# Designing a minibinder against an Enterobacterales acetyltransferase

The target was an acetyltransferase from Enterobacterales.

Target sequence: MDGLIIDILNEDAEYNLADFDCGETSLNVFLSDHLRRQHNGKILRGYVLQTQDNVPKVLGYYTLSGSCFERATLPSKTQQKKVPYHNVPSVTLGRLAIDKSLHKQGYGSMLVTHAMRVVYRASLAVGVHGLFVEALNDKAKNFYISLGFTALVGENENSLFYPTTSIEKLFPEG

Starting minibinder: MTIEEIIEALASKYLTPEQQKKVMKVIRKFGERFGSKDGSLGFELLMVLVKLLIRKFRNGDDDDDDDDFVQ

Predicted starting complex, target first:
């Protein structure tokens, strides 16, 4: 039981989900009842923070899905002019949860970092203007702002965006 | 130069010593938790994490709150 890994959900693997508790019932229930089906159905892709046991214990997860959001919610006209469509092609970070045993240790930031690499790699093959997230509450919103996400404007003030061009700057090409 | 020394040098460029201690605490924990020191596997993600944490802690955020319940 040496280290933790983050990997895409294995469609056929068994996972130990029994004790997962992130402090939010809806996210606990999503992991136990919905994640695998939606992942296998290609509605989203699940990524799991897990132990290296024969039946891995899940200690965190996030989801990514293809999406779009309204160009008008970008906070400046300069940003809006970069997109010649009403809707900005994006990837949504749909859910992110960490088991209570790992809270306040940087794992949320690490999962976002891992998601950014996935988005960066996806952007090499398909058009993705950036990573979109809709924060559950003000605490989550402030967390994403602290990592450099930009709050969108208009009707959905809890929506945030991190452009692919900014993600690219984080990952050296080598 | 070790990975930790590289991170310390980068963090010291932007952060106070107190803020630097917070970044280094997180980074050392991840070195312990993500298994062996496979620098090639973990190095890219670790450096991106460092860059994001520097931004986070430079803004005075003492609370490393990973309890994100994004819906």
């Amino acid at each position: 039981m040496d280290g933790l890994i983050i990997d895409i959900l294995n469609e056929d693997a068994e996972y130990n989900l029994a004790d997962f508790d992130c402090g939010e019932t809806s996210l606990n229930v999503f992991l136990s009842d919905h994640l695998r089906r939606q992942h296998n159905g290609k509605i989203l892709r699940g990524y799991v923070l897990q132990t290296q046991d024969n039946v891995p214990k899940v200690l965190g997860y996030y989801t990514l899905s293809g999406s779009c959001f309204e160009r008008a919610t970008l906070p400046s006209k300069t940003q809006q002019k970069k997109v010649p469509y009403h809707n900005v092609p994006s990837v949504t970070l749909g859910r992110l949860a960490i088991d209570k045993s790992l809270h306040k240790q940087g794992y949320g930031s690490m999962l976002v970092t891992h998601a950014m690499r996935v988005v960066y790699r996806a952007s090499l093959a398909v058009g993705v203007h950036g990573l979109f997230v809709e924060a559950l509450n003000d605490k989550a919103k402030n967390f994403y702002i602290s990592l450099g996400f930009t709050a969108l404007v208009g009707e959905n003030e809890n929506s945030l965006f991190y452009p692919t061009t900014s993600i690219e700057k984080l990952f050296p090409e080598g | 130069m070790t990975i930790e020394e590289i991170i310390e040098a980068l963090a010291s460029k932007y952060l106070t010593p107190e803020q630097q201690k917070k970044v280094m605490k997180v980074i050392r924990k991840f070195g312990e938790r993500f298994g062996s020191k496979d620098g090639s596997l973990g190095f890219e993600l670790l450096m991106v994490l460092v860059k994001l944490l520097i931004r986070k802690f430079r803004n005075g955020d003492d609370d490393d709150d990973d309890d994100d319940f994004v819906q």

All structures and binding outcomes below were predicted by computer, not measured in a laboratory.

Round 1. The starting design, the first incumbent, received Phe30Tyr + Glu44Arg + Val48Leu + Leu49Ala. On the target, Phe30 had touched Gly106, Tyr107 and Met110; Glu44 had formed salt bridges with Arg117 and Arg121; Val48 had met Thr113, Leu170 and Phe171; and Leu49 had met Ser109 and Met110. Predicted affinity decreased sharply, and the model could not place the binder reliably. Putting an arginine opposite the target's arginines probably contributed through charge repulsion.

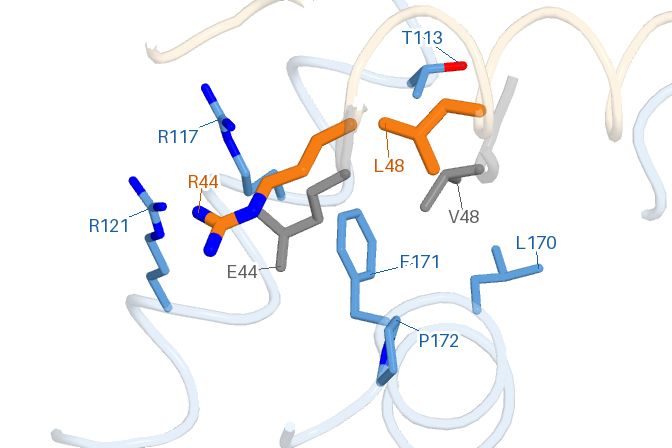
Val48Leu + Glu44Arg overlaid on the incumbent's pose near target Arg117, Arg121 and Phe171, with old side chains gray, new ones orange and target residues blue. The close-ups each come from a single predicted structure, whose polar contacts are dashed; the text counts only contacts that most of the models share.

Round 2. In Phe34Val + Glu44Tyr + Phe69Val, the salt-bridging Glu44 changed along with Phe34, which had rested against target Leu4, Ile5, Ile6, Leu49, Tyr107 and Met110. Phe69 had only grazed the target. The modelled interface deteriorated. Val34 retained just Ile6, Leu49 and Tyr107 of that patch, Tyr44 met target Pro172, and Val69 met target Leu96, Phe143 and Tyr144. Lost salt bridges and thinner hydrophobic coverage likely outweighed the gains.

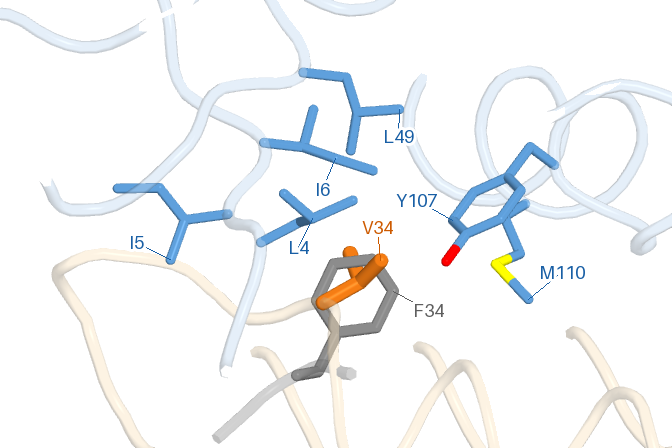
Phe34Val beside target Leu4, Ile6, Tyr107 and Met110.

Round 3. Glu32Phe + Leu52Phe + Asp68Val replaced two residues with little or no contact, plus Leu52, which had nestled against target Thr113, Met116 and Leu170. The predicted effect was negative, and the binding mode became uncertain. A rigid ring may have fitted the leucine's site poorly.

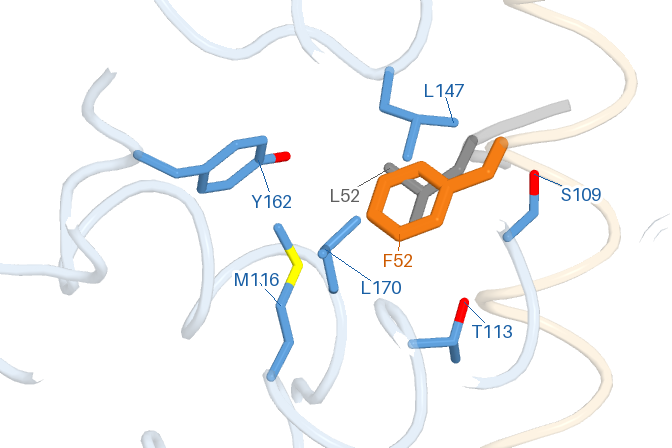
Leu52Phe near target Thr113, Met116 and Leu170.

Round 4. Leu45Lys + Val48Ile + Leu52Gln altered one face of the binder's third helix. Leu45 had lain against target Thr113, His114 and Arg117, and the other two had shared target Thr113 and Leu170. The variant was far less likely to bind, by the model, and had no dependable pose. Burying charged and polar groups in place of leucines was a plausible cost.

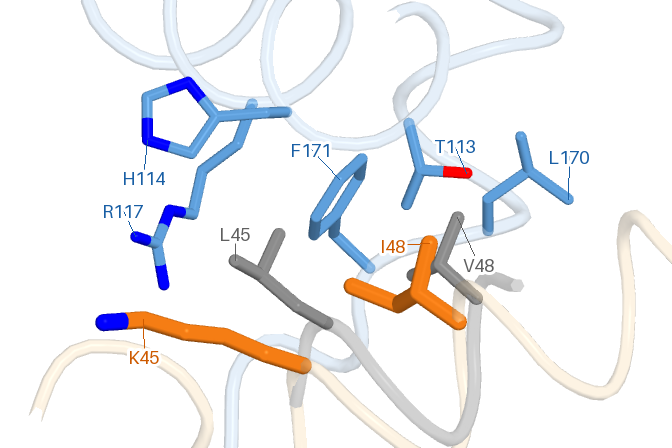
Leu45Lys + Val48Ile overlaid on the incumbent's pose near target Thr113, Arg117 and Leu170.

Round 5. Phe30Asn + Glu44Phe + Asp65Tyr changed the ring beside target Tyr107, the acid paired with target Arg117 and Arg121, and a loop residue without a regular partner. The set was expected to reduce affinity greatly. No trustworthy arrangement emerged, perhaps because hydrophobic packing and charge pairing were removed together.

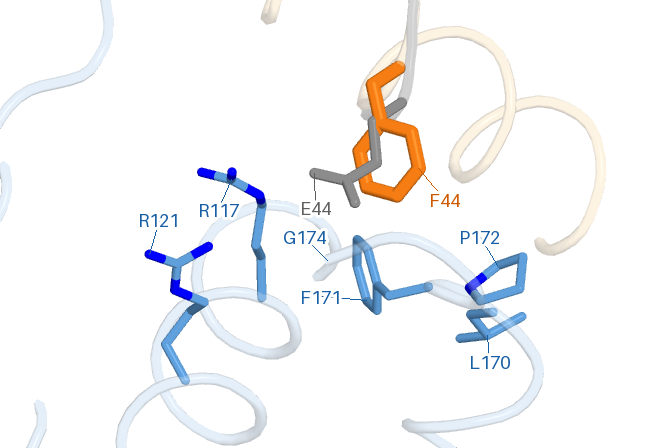
Glu44Phe near target Arg117, Arg121 and Phe171.

Round 6. Leu45Ser + Asp65Phe shortened the leucine facing target Thr113, His114 and Arg117 and put a ring at the unengaged Asp65. Predicted affinity decreased. Phe65 reached target Lys104, Gln105 and Gly106, but Ser45 only skimmed the surface, and binder Arg33 lost its backbone hydrogen bond to target Leu4. New loop contacts apparently could not replace helix packing.

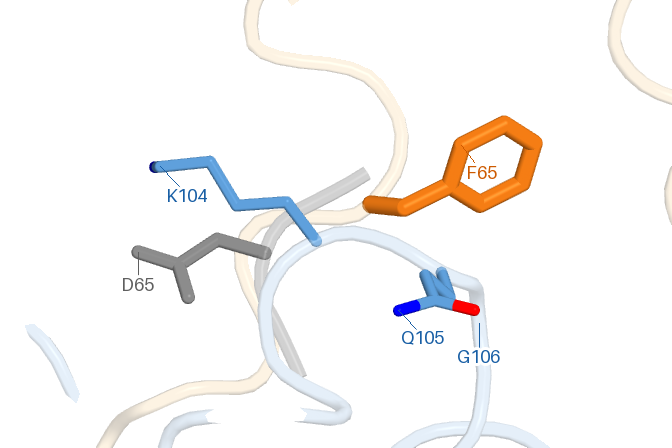
Asp65Phe beside target Lys104, Gln105 and Gly106, with the incumbent overlaid on the new pose.

Round 7. Phe34His + Asp67Glu + Val70Ile + Gln71Glu came next. Phe34 had covered the target's patch around Ile6, Val70 had touched target Arg95, Val133 and Tyr144, and the others had made only glancing contact. The predicted effect was negative. Glu71 gained a salt bridge to target Arg95 and a hydrogen bond to target Ser26, but His34 disengaged and Ile70 made little contact. Position 34 seemed to need both size and hydrophobicity.

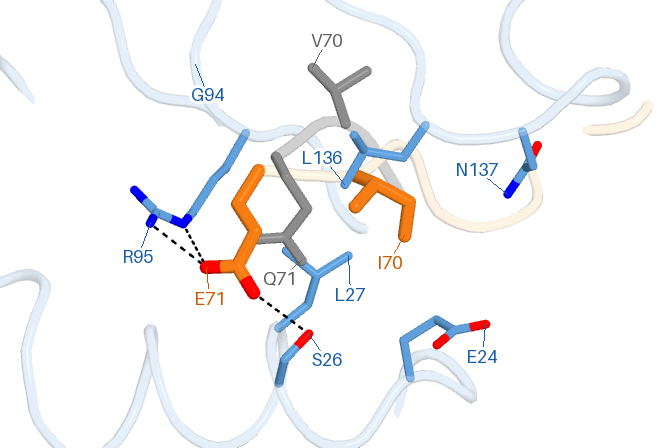
Val70Ile + Gln71Glu near target Ser26, Leu27 and Arg95.

Round 8. Leu41Met + Lys51Phe + Leu52Lys + Phe69Tyr involved two marginal contacts, at 41 and 69, and two residues lying against target Leu170, whose backbone Lys51 had also hydrogen-bonded. The modelled interface deteriorated severely, leaving no credible pose. Losing that bond and charging a hydrophobic site were both possible causes.

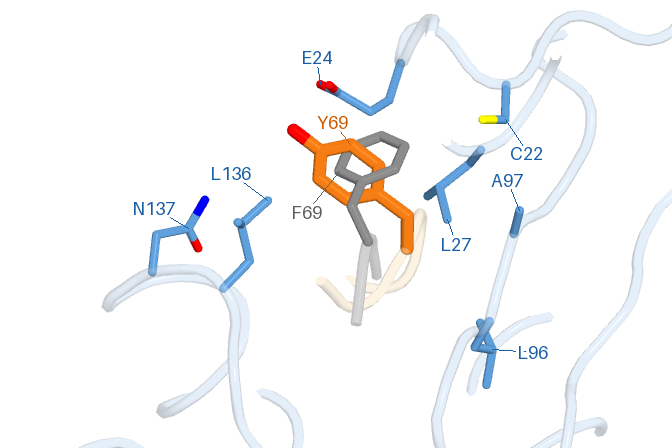
Phe69Tyr near target Glu24, Leu27 and Leu96.

Round 9. Asp61Gly + Phe69Tyr affected residues that had brushed the target, Asp61 at Ser146 and Phe69 at Leu27 and Leu96. Predicted affinity was essentially unchanged, and the incumbent stayed. Gly61 had no lasting partner, while Tyr69 settled against target Glu24 and Leu27. This tolerance suggested that round 8's loss came from its other substitutions.

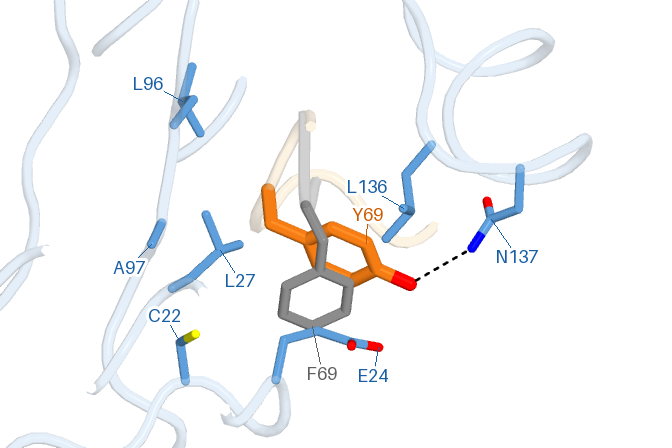
Phe69Tyr beside target Glu24, Leu27 and Leu96.

Round 10. Lys56Glu + Val70Asn reversed the charge of Lys56, which had touched target Ser146 and Leu147 and made a backbone hydrogen bond with the former. It also made Val70 polar beside target Val133 and Tyr144. The predicted effect was strongly negative. With the pose unresolved, no contacts could show which substitution mattered.

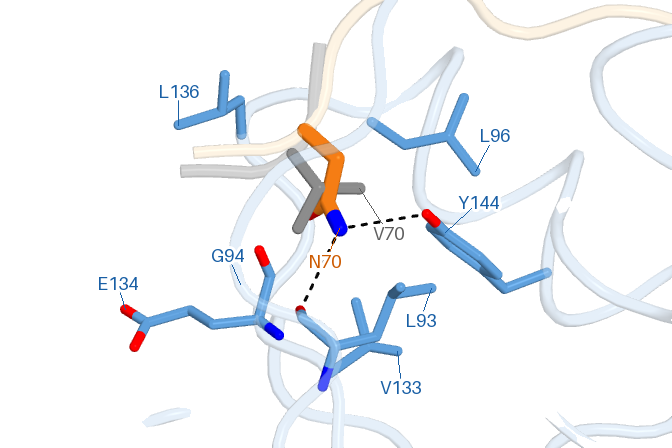
Val70Asn near target Leu96, Val133 and Tyr144.

Round 11. Lys51Arg + Leu52Lys revisited the neighbours that had held target Leu170. By the model, binding became much less likely, and no placement was reliable. Because arginine preserved the charge at 51, suspicion fell on Lys52, which this variant shared with round 8.

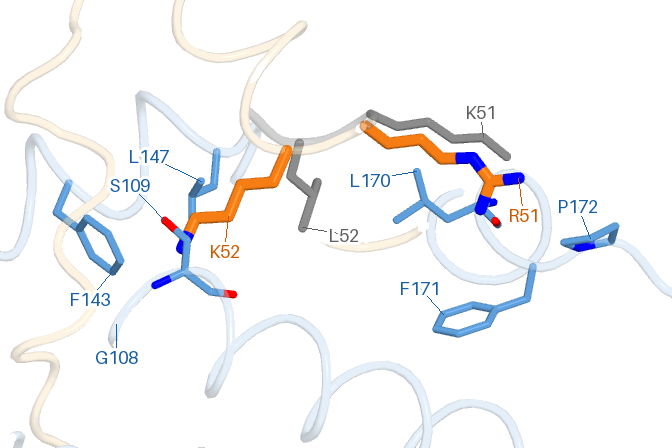
Leu52Lys + Lys51Arg overlaid on the incumbent's pose near target Leu147, Leu170 and Phe171.

Round 12. Val48Tyr + Phe69His enlarged the valine set among target Thr113, Leu170 and Phe171 and exchanged the lightly engaged ring at 69. Predicted affinity decreased steeply, without a well-defined complex. Tyrosine may have been too bulky for the valine's space.

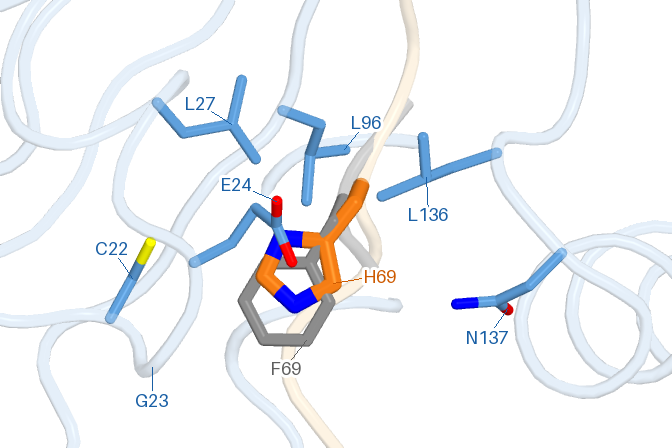
Phe69His near target Glu24, Leu27 and Leu96.

Round 13. Leu45Gly + Gln71His removed the side chain facing target Thr113, His114 and Arg117 and changed the terminal residue, loosely placed near target Arg95. The pair was expected to reduce affinity, and its pose was uncertain. Glycine offers little packing and destabilizes helices, so position 45 was the likelier cause.

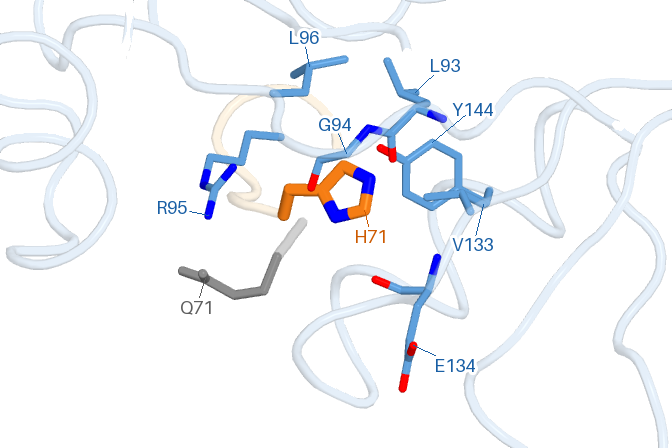
Gln71His overlaid on the incumbent's pose near target Arg95, Val133 and Tyr144.

Round 14. In Val48Leu + Asp66Ser, the valine had touched target Thr113, Leu170 and Phe171, and the aspartate had skirted target Lys104 and Phe143. The modelled interface deteriorated. Leu48 kept the same partners and Ser66 remained peripheral. Small gains and losses elsewhere left the decline without a clear explanation.

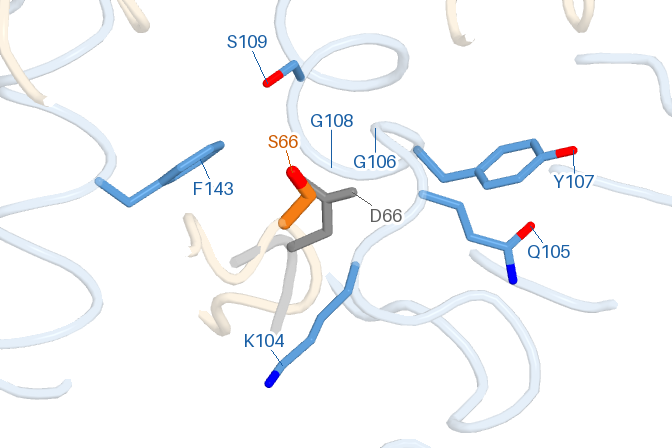
Asp66Ser near target Lys104, Gly106 and Phe143.

Round 15. Arg33Ala + Leu49Phe changed Arg33, hydrogen-bonded backbone to backbone with target Leu4, and binder Leu49, which had met target Ser109 and Met110. Predicted affinity increased, and this variant became the incumbent. Ala33 kept the bond, which required no long side chain. Phe49 additionally reached target Thr113, and binder Leu45 gained target Met110. Fuller packing on this target helix probably helped, although neither substitution was tested alone.

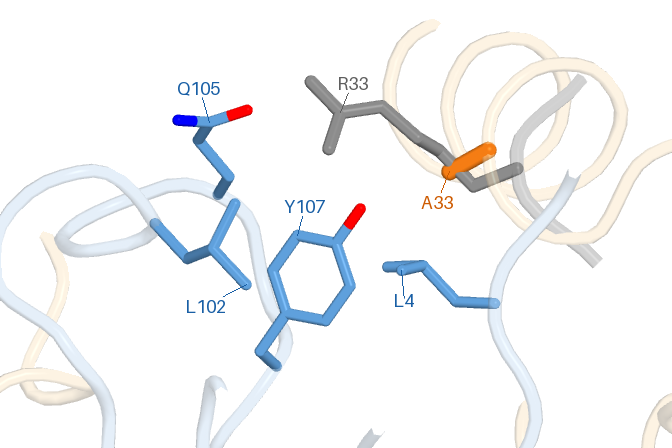
Arg33Ala near target Leu4, Gln105 and Tyr107.

Round 16. Phe30Leu + Asp64Leu + Phe69Val was applied to the new incumbent. Phe30 had touched target Gly106, Tyr107 and Met110, whereas the other two had been marginal. The predicted effect was positive, and all three were carried forward. On the target, Leu30 kept only Tyr107, Leu64 lay against Lys104 and Gln105, and Val69 contributed little. Binder Lys56 also gained a hydrogen bond to target Ser146. The added loop packing may have helped, and a ring at 30 was evidently dispensable.

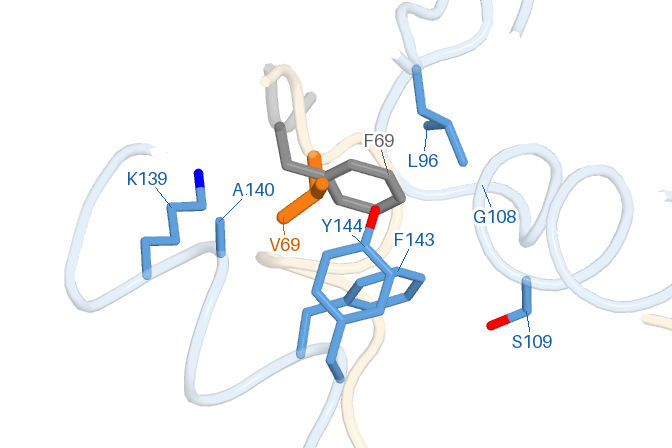
Phe69Val near target Leu96, Ala140 and Phe143.

Round 17. Glu32Arg + Lys37Gln + Arg55His + Gln71Asn began with two unengaged residues. Arg55 had touched target Gly148 and hydrogen-bonded to target Tyr162, while Gln71 by now met target Arg95 and bonded backbone to backbone with target Leu96. The modelled interface improved, giving a new incumbent. Arg32 and Gln37 stayed peripheral, and His55 lay against target Leu147 and Gly148. Asn71 kept the earlier contacts and added, on the target, packing against Val133 and Tyr144 and hydrogen bonds to Tyr144 and the Leu93 backbone. The shorter amide plausibly fitted better, though its contribution was not isolated.

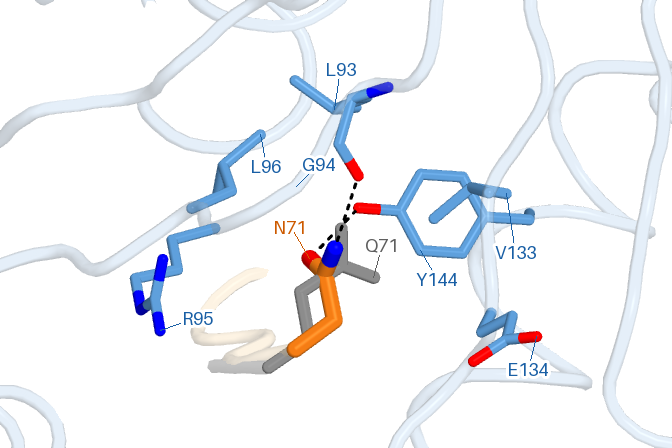
Gln71Asn among target Leu93, Arg95, Leu96 and Tyr144.

Round 18. Lys29Leu + Asp38Trp + Leu52Trp + Val70Phe followed. On the target, Lys29 had hydrogen-bonded to Gln105, Asp38 had grazed Ile5, Leu52 had occupied its site beside Met116, and Val70 now met Glu24 and Leu27. Predicted affinity decreased, so the incumbent stood. Leu29 disengaged, and Trp52 shifted to target Ser109, Ser146 and Leu147. Phe70 reached target Leu96, Phe143 and Tyr144. Trp38 took up target Met110, which binder Phe34 and Leu45 lost. The large rings seemed to displace established packing.

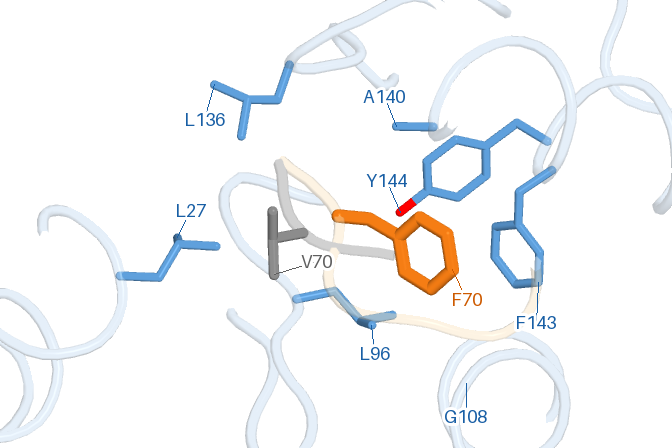
Val70Phe near target Leu96, Phe143 and Tyr144.

The best design came from round 17 and combined the substitutions of rounds 15, 16 and 17. It was far more likely to bind than the start, by the model, and its interface was predicted with confidence.

Final minibinder: MTIEEIIEALASKYLTPEQQKKVMKVIRKLGRAFGSQDGSLGFELLMVFVKLLIHKFRNGDDDLDDDDVVN

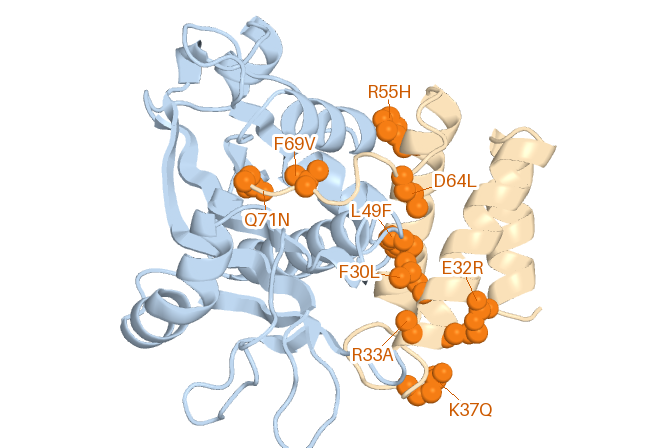
The final complex, with the target pale blue, the binder pale orange and side chains that differ from the start as orange spheres.

The predictions favored a hydrophobic face, made of binder Leu45, Val48, Phe49 and Leu52, against the target surface around Met110, Thr113, Met116 and Leu170. Phenylalanine was accommodated at 49, but every variant that changed 45, 48 or 52 fared worse. They also favored a large hydrophobic ring at 34 for the patch around target Ile6 and Tyr107, an acid at 44 facing target Arg121, and retaining Lys51 and Lys56 beside target Leu170 and Ser146.

The binder's tail allowed more variation. The preferred design had leucine at 64, valines at 69 and 70, and a short amide at 71 bonding to target Leu93 and Tyr144, with Asp67 hydrogen-bonded along target Gly106 to Ser109 and Asp68 paired with target Lys139. Since substitutions always came in groups, these preferences remained inferences. The patterns to avoid were polar or tiny residues in the hydrophobic face, extra bulk at 48 or 52, and loss of the acid at 44.